# Nanobody substitutions against an FKBP-type domain

The target is the FKBP-type PPIase domain of the 46 kDa FK506-binding nuclear protein from Spodoptera frugiperda.

Target sequence: GKVVMVYYEGRLKQNNKMFDNCVKGPGFKFRLGSKEVISGWDVGIAGMKVGGKRKIVCPPAMAYGAKGSPPVIPPNSTLVFEVDLKNVK

Starting nanobody, numbered sequentially along the chain: EVQLVESGGGLVQAGGSLRLFCAASGFTVSFSAMAWLRQAPGKRREWVALIDSNGDTYYAKSVKDRFTISRDNAKNTVSLQMNSLKPEDTAIYFCAKLKFISPSNYQSWGQGTQVTVSS

Folding the sequences together gives this model.
């Protein structure tokens, strides 16, 4: 339930192509555990400490599944995130 | 707060051209995936063009080689150049911001701008 602020980079596992990032400014803010983000993030970021960095591998079931998000995220894509926890409130 | 305001729509004859603009506030367009979508009367909203955070562009088959998506980082805008317009391009056009970290891919979009192509 805590509000967290993160920097991150997201890449497709299959070809290492970056599809999203947030590495400047105040960061991306969301309420952890509240389904505001894909389930791989709610699970993978839980228990991180401020200043911590974590590589989070999200299988399709915890990301965008069989449908993906074409054209950027193909069907059945595993997503790899590097996440830097900047703040917890 | 994220806000997107589309403009540049209007009435144009078939074969003509129009350029749409999307003014963004609350975020920097150069770090986001941005898209244009359209919704024709009685139809579902469909994506038309996308520019990802790396600058790579993608187009729906129906508009490829006729439409060009671009962004202007200095003005924090995204635009859609539409050439060789056809009556089937008639629709409300929406600009959208994407984030690939939430269950929904389209995080925000504006009110839309009407494009009407007469035969």
């Amino acid at each position: 339930g805590k509000v967290v602020m993160v920097y991150y980079e997201g890449r497709l596992k299959q070809n290492n192509k970056m599809f999203d990032n947030c590495v400047k400014g105040p960061g991306f803010k969301f309420r952890l555990g509240s389904k505001e983000v894909i389930s791989g993030w709610d699970v993978g970021i839980a228990g991180m400490k401020v200043g911590g960095k974590r590589k989070i591998v999200c299988p399709p079931a915890m990301a965008y599944g069989a449908k993906g998000s074409p054209p950027v995220i193909p069907p059945n894509s595993t997503l790899v995130f590097e996440v830097d926890l900047k703040n917890v409130k | 707060e994220v806000q997107l305001v589309e403009s540049g729509g209007g009435l144009v004859q078939a074969g003509g051209s129009l350029r749409l603009f999307c003014a963004a506030s609350g975020f920097t367009v150069s770090f986001s995936a941005m898209a244009w979508l359209r919704q024709a009367p009685g139809k579902r909203r469909e994506w038309v063009a996308l520019i990802d955070s790396n600058g790579d562009t993608y187009y729906a088959k129906s508009v490829k080689d006729r439409f060009t998506i671009s962004r202007d980082n200095a003005k924090n805008t995204v635009s859609l150049q539409m050439n060789s317009l056809k009556p089937e391009d008639t629709a409300i056009y929406f600009c959208a911001k994407l984030k690939f970290i939430s269950p929904s891919n389209y995080q925000s979009w504006g009110q839309g701008t009407q494009v009407t192509v007469s035969s």

Every structure and every effect on binding described here is a computed prediction, not a measurement.

## Candidate 1: I101P

Q: Binder Ile101 in CDR3 nestles among target Tyr8, Phe28, Trp41 and Phe81, and its backbone hydrogen-bonds to target Ile38 and Tyr64. What does proline do here?

A: It is predicted to weaken binding, so the starting design stays. No reliable pose emerges. Proline probably fills this aromatic pocket less well, and it has no backbone NH to donate.

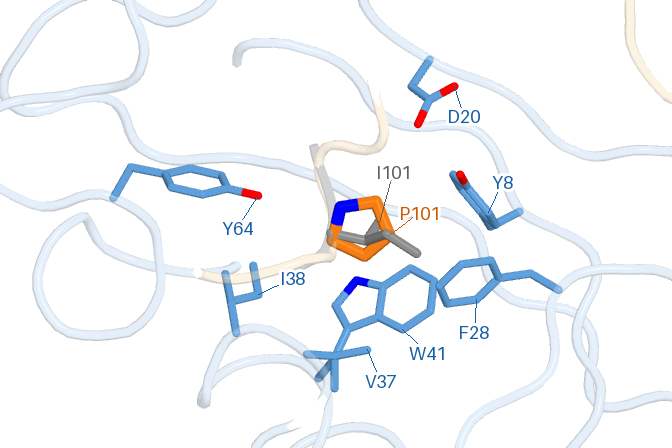
I101P, with the old side chain gray, the new one orange, and target residues including Tyr8, Phe28 and Trp41 blue. These views use one predicted model apiece and draw its polar contacts as dashes; some don't hold up in repeat predictions, and the text doesn't count them.

## Candidate 2: N105P

Q: Binder Asn105 in CDR3 hydrogen-bonds to target Ser69. How does proline compare?

A: Predicted binding is stronger, and N105P is carried forward. Pro105 rests against target Tyr64, although binder Phe100 loses contact with target Ser69. The new packing and a stiffer loop may outweigh the lost hydrogen bond.

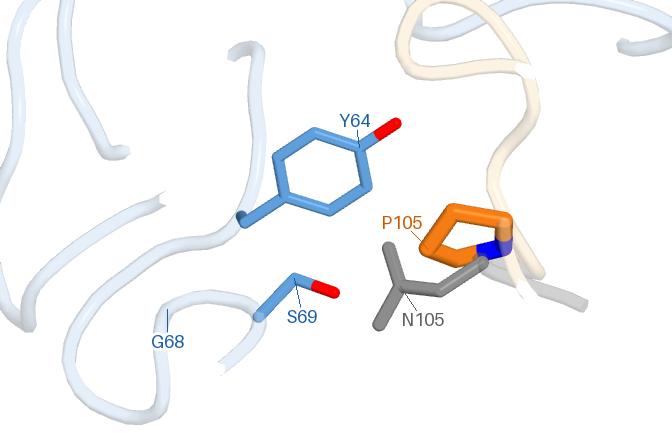
N105P beside target Tyr64, Gly68 and Ser69.

## Candidate 3: F100L

Q: Binder Phe100 in CDR3 contacts target Phe19, Asp20, Val72 and Ile73, and its backbone hydrogen-bonds to target Asp20 and Tyr64. What happens with leucine?

A: It is predicted to impair binding, so Phe100 stays. Leucine keeps the hydrophobic partners and the bond to Asp20, but loses the Asp20 packing and the Tyr64 bond. In this design, the smaller side chain seems to fill the site less completely.

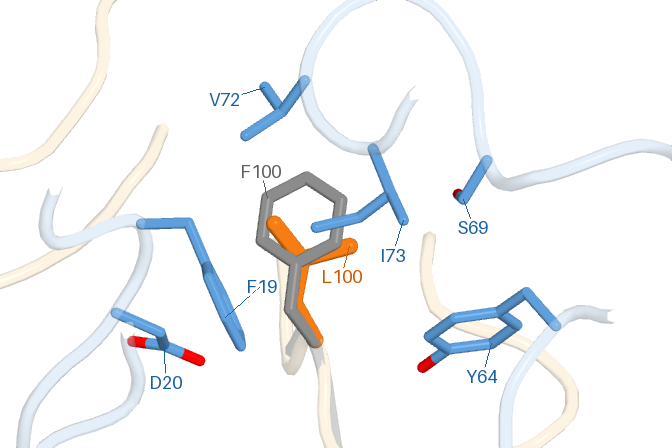
F100L among target Phe19, Asp20, Val72 and Ile73.

## Candidate 4: D52P

Q: Binder Asp52 in CDR2 forms a salt bridge with target Lys17. What follows from substituting proline?

A: The substitution is expected to reduce affinity and is dropped. Pro52 only grazes target Phe19. Binder Leu50 also parts from target Pro71, and binder Tyr58 loses its bond to Lys17. Removing the charge pair probably unsettles the neighbouring contacts.

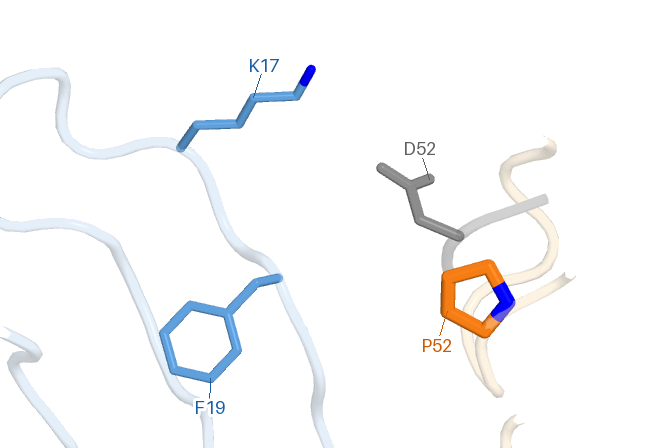
D52P near target Lys17 and Phe19.

## Candidate 5: N54D

Q: Binder Asn54 in CDR2 hydrogen-bonds to the backbone of target Met18. How does the similarly shaped aspartate fare?

A: Predicted binding is weaker, and Asn54 remains. The complex cannot be modelled with confidence. A plausible reason is that asparagine's amide can donate a hydrogen bond to a backbone carbonyl, while a carboxylate cannot.

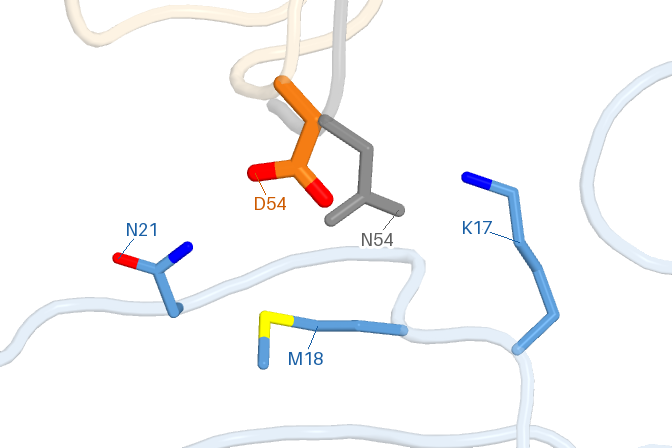
N54D with target Lys17, Met18 and Asn21.

## Candidate 6: Y58R

Q: Binder Tyr58 in CDR2 hydrogen-bonds to target Lys17 and lies against target Pro71 and Val72. What does arginine do?

A: It is predicted to weaken binding and is not kept. Arg58 touches Lys17, but binder Asp52 loses its salt bridge, Asn54 its bond to target Met18, and Leu50 its contact with Pro71. A positive charge beside the lysine likely disrupts this network.

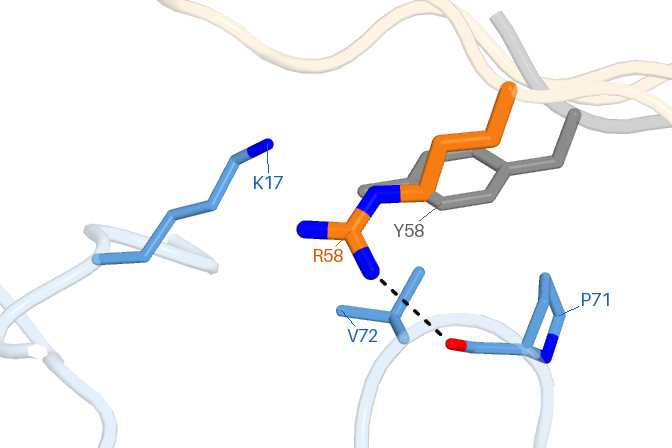
Y58R beside target Lys17, Pro71 and Val72.

## Candidate 7: F100V

Q: The ring of binder Phe100 covers target Phe19, Asp20, Val72 and Ile73. What if valine takes its place?

A: Predicted binding is far weaker, so phenylalanine stays. There is no dependable pose to inspect, but the short, branched valine probably cannot span this patch.

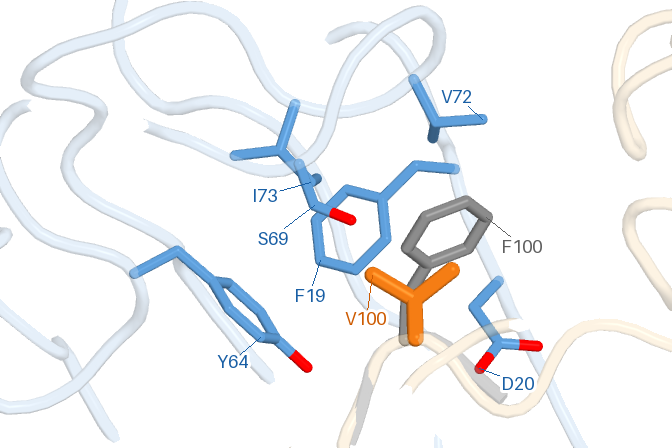
F100V among target Phe19, Asp20, Val72 and Ile73.

## Candidate 8: D52W

Q: Binder Asp52 pairs with the charge of target Lys17. How does tryptophan compare?

A: It is expected to reduce affinity sharply and is discarded. Its placement on the target is uncertain. Like proline, tryptophan removes the negative charge, and its bulk may also crowd the interface.

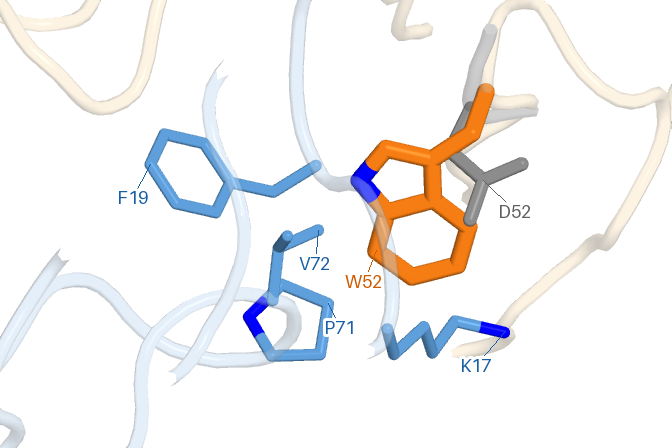
D52W laid onto the earlier design's pose, near target Lys17, Phe19, Pro71 and Val72.

## Candidate 9: P103V

Q: Binder Pro103 in CDR3 sits against target Val37. What does valine change?

A: It is predicted to impair binding, so Pro103 stays. Valine keeps that contact and adds a backbone hydrogen bond with target Glu36. Binder Lys99 gains bonds to target Asp20 and Asn21, and Phe100 regains target Ser69. These gains do not explain the result, though proline's hold on the loop's shape might.

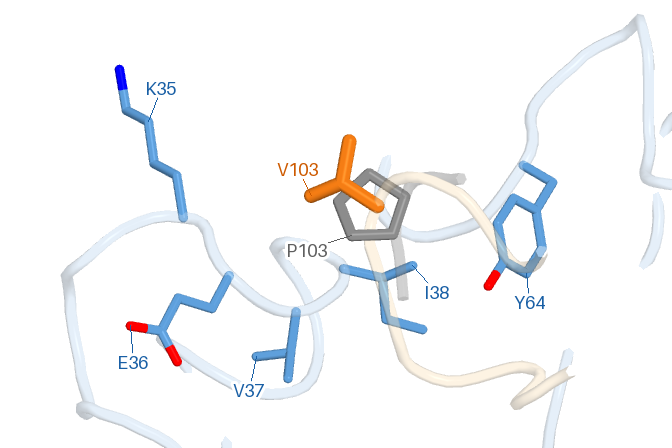
P103V near target Glu36 and Val37.

## Candidate 10: S53L

Q: Binder Ser53 in CDR2 lightly brushes target Met18, Phe19, Asp20 and Asn21. What happens with leucine?

A: It is predicted to strengthen binding greatly, and S53L joins N105P in the best design so far. Leu53 packs against Met18, Phe19 and Asp20. The larger nonpolar side chain probably buries surface that serine leaves open.

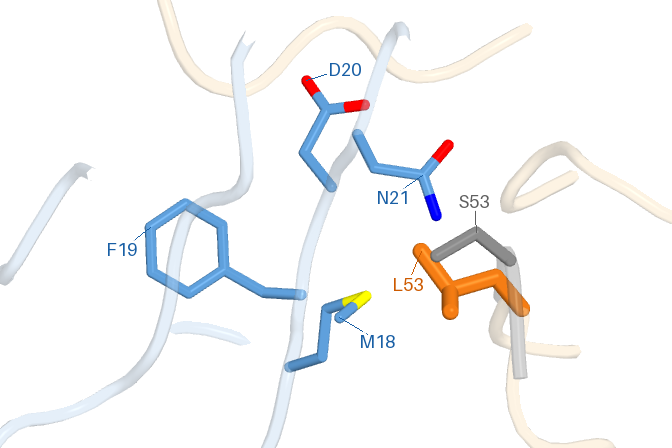
S53L alongside target Met18, Phe19, Asp20 and Asn21.

## Candidate 11: P103A

Q: Binder Pro103 now contacts both Glu36 and Val37 of the target. How does alanine fare?

A: Predicted binding is much weaker, and proline is retained. Ala103 merely skims target Tyr64, and binder Tyr106 loses its bond to target Pro70. Binder Lys99 gains contacts with target Tyr8 and Asp20, apparently too little to offset the lost packing and rigidity.

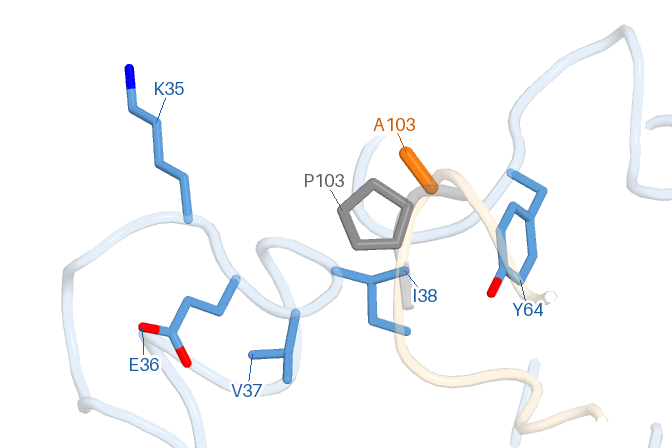
P103A with target Glu36, Val37 and Tyr64.

## Candidate 12: P103T

Q: What if binder Pro103, against target Glu36 and Val37, becomes the polar threonine?

A: This is predicted to impair binding severely and is dropped. Thr103 keeps the packing and hydrogen-bonds to the backbone of target Lys35 and Glu36, while binder Lys99 and Phe100 also gain bonds. However, binder Pro105 and Tyr106 lose target Tyr64 and Pro70, respectively, suggesting that the loop shifts.

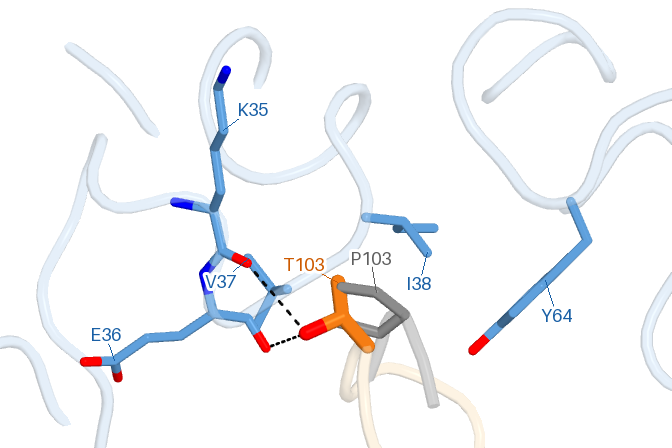
P103T beside target Lys35, Glu36 and Val37.

## Candidate 13: S102L

Q: Binder Ser102 in CDR3 hydrogen-bonds through its backbone to target Tyr64. What does leucine do here?

A: It is expected to enhance affinity, and S102L is carried forward with S53L and N105P. The backbone bond persists, and the side chain reaches target Phe28, likely extending the hydrophobic contact around binder Ile101.

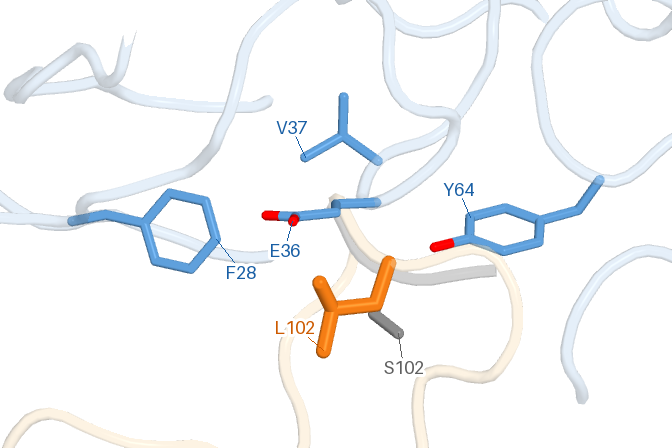
S102L near target Phe28 and Tyr64.

## Candidate 14: P103A

Q: With Leu102 next to it, binder Pro103 still lies against target Glu36 and Val37. How does alanine fare in this setting?

A: Predicted binding is weaker, so Pro103 stays. Alanine makes a backbone hydrogen bond with Glu36 but gives up the packing. That bond probably cannot replace the ring's fit and stiffness.

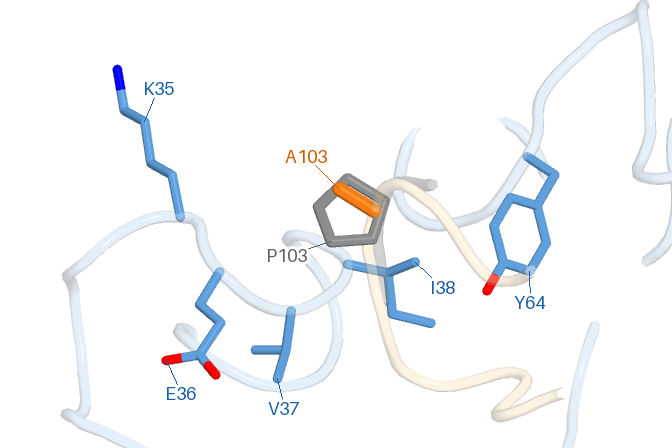
P103A near target Glu36 and Val37.

## Candidate 15: F100L

Q: Binder Phe100 now touches target Ser69 as well as Phe19, Asp20, Val72 and Ile73. What does leucine do in the best design so far?

A: Predicted binding is essentially unchanged, and Phe100 is kept. Leucine loses Ser69 and the backbone bond to target Tyr64, but holds the other contacts, including Asp20. It also packs against Tyr64, which gains a bond from the backbone of binder Ile101. This compensation may explain the difference from candidate 3.

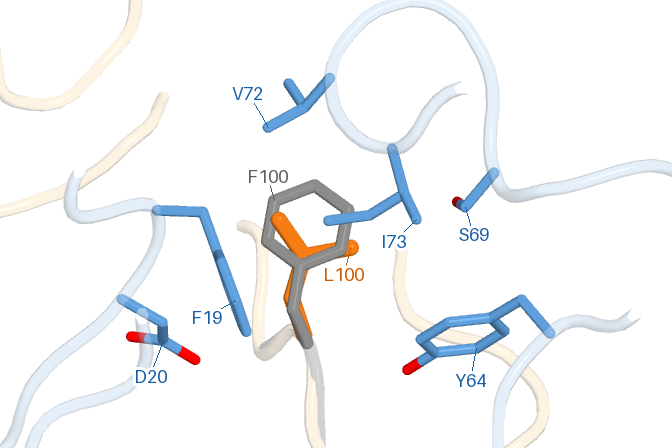
F100L among target Phe19, Asp20, Tyr64, Val72 and Ile73.

## Candidate 16: P105L

Q: Binder Pro105 leans on target Tyr64. How does leucine compare?

A: It is predicted to weaken binding and is set aside. Leu105 touches target Tyr64 and Ser69, and binder Lys99 and Ile101 gain hydrogen bonds. Yet binder Leu50 and Tyr106 lose target Pro71 and Pro70, respectively. Proline's advantage may therefore lie in shaping the loop.

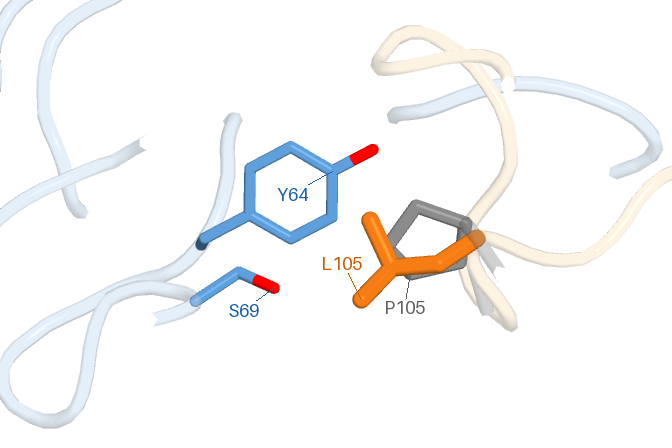
P105L beside target Tyr64 and Ser69.

## Candidate 17: P103Y

Q: What happens when tyrosine replaces binder Pro103, the partner of target Glu36 and Val37?

A: The substitution is expected to reduce affinity, so proline remains. Tyr103 keeps Val37 and trades Glu36 for target Lys35. With small, branched, polar and aromatic replacements all falling short, proline's backbone constraint is the likely common factor.

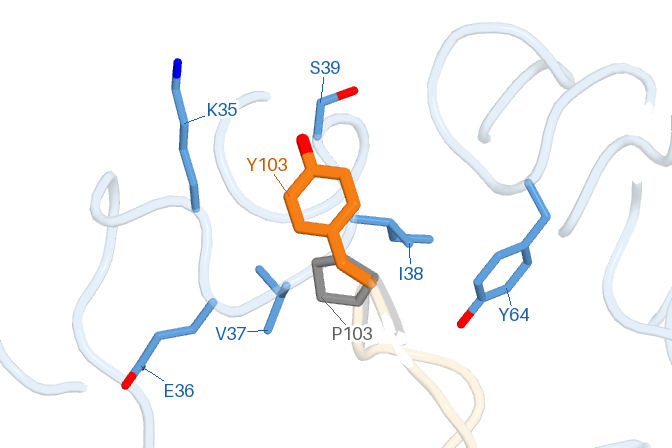
P103Y with target Lys35, Glu36 and Val37.

## Candidate 18: Y106S

Q: Binder Tyr106 in CDR3 hydrogen-bonds to the backbone of target Pro70. How does serine, which also has a hydroxyl, fare?

A: Predicted binding is weaker, and Tyr106 stays. Ser106 makes no lasting contact with the target, although binder Ile101 gains a backbone bond to target Tyr64. Serine is probably too short to reach Pro70.

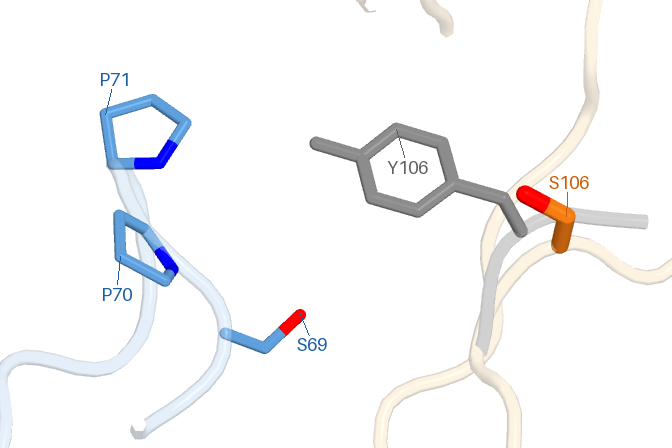
Y106S near target Ser69, Pro70 and Pro71.

## The final design: S53L/S102L/N105P

The best design overall carries S53L/S102L/N105P. Its predicted binding is far stronger than that of the starting nanobody, and its interface is modelled with confidence.

Final sequence: EVQLVESGGGLVQAGGSLRLFCAASGFTVSFSAMAWLRQAPGKRREWVALIDLNGDTYYAKSVKDRFTISRDNAKNTVSLQMNSLKPEDTAIYFCAKLKFILPSPYQSWGQGTQVTVSS

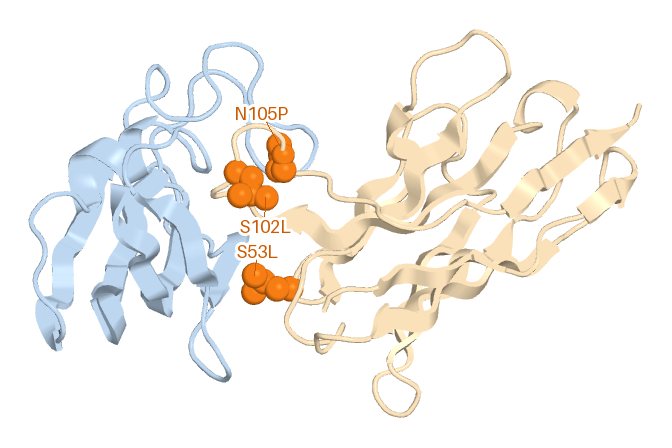
The whole final complex, with the target pale blue, the binder pale orange and the S53L/S102L/N105P side chains as orange spheres.

## What this target wants from a binder

The predictions favor a hydrophobic CDR3. Binder Ile101 occupies the target's aromatic pocket, Leu102 adds contact with target Phe28, and Phe100 covers target Phe19, Val72 and Ile73. Leucine matches phenylalanine at 100 only in the later design. Prolines are preferred at binder positions 103 and 105, probably for loop shape, and tyrosine at 106 for its reach.

In CDR2, they favor leucine at 53 against target Met18 to Asp20, within a polar network: binder Asp52 and Tyr58 engage target Lys17, as does the untested Asp56, and binder Asn54 bonds to the target backbone.

They disfavor removing the binder's negative charge at 52 and placing aspartate at 54, arginine at 58, proline at 101 or short side chains at 100 and 106. Extra hydrogen bonds alone are a poor guide, since several candidates gain them while predicted binding weakens.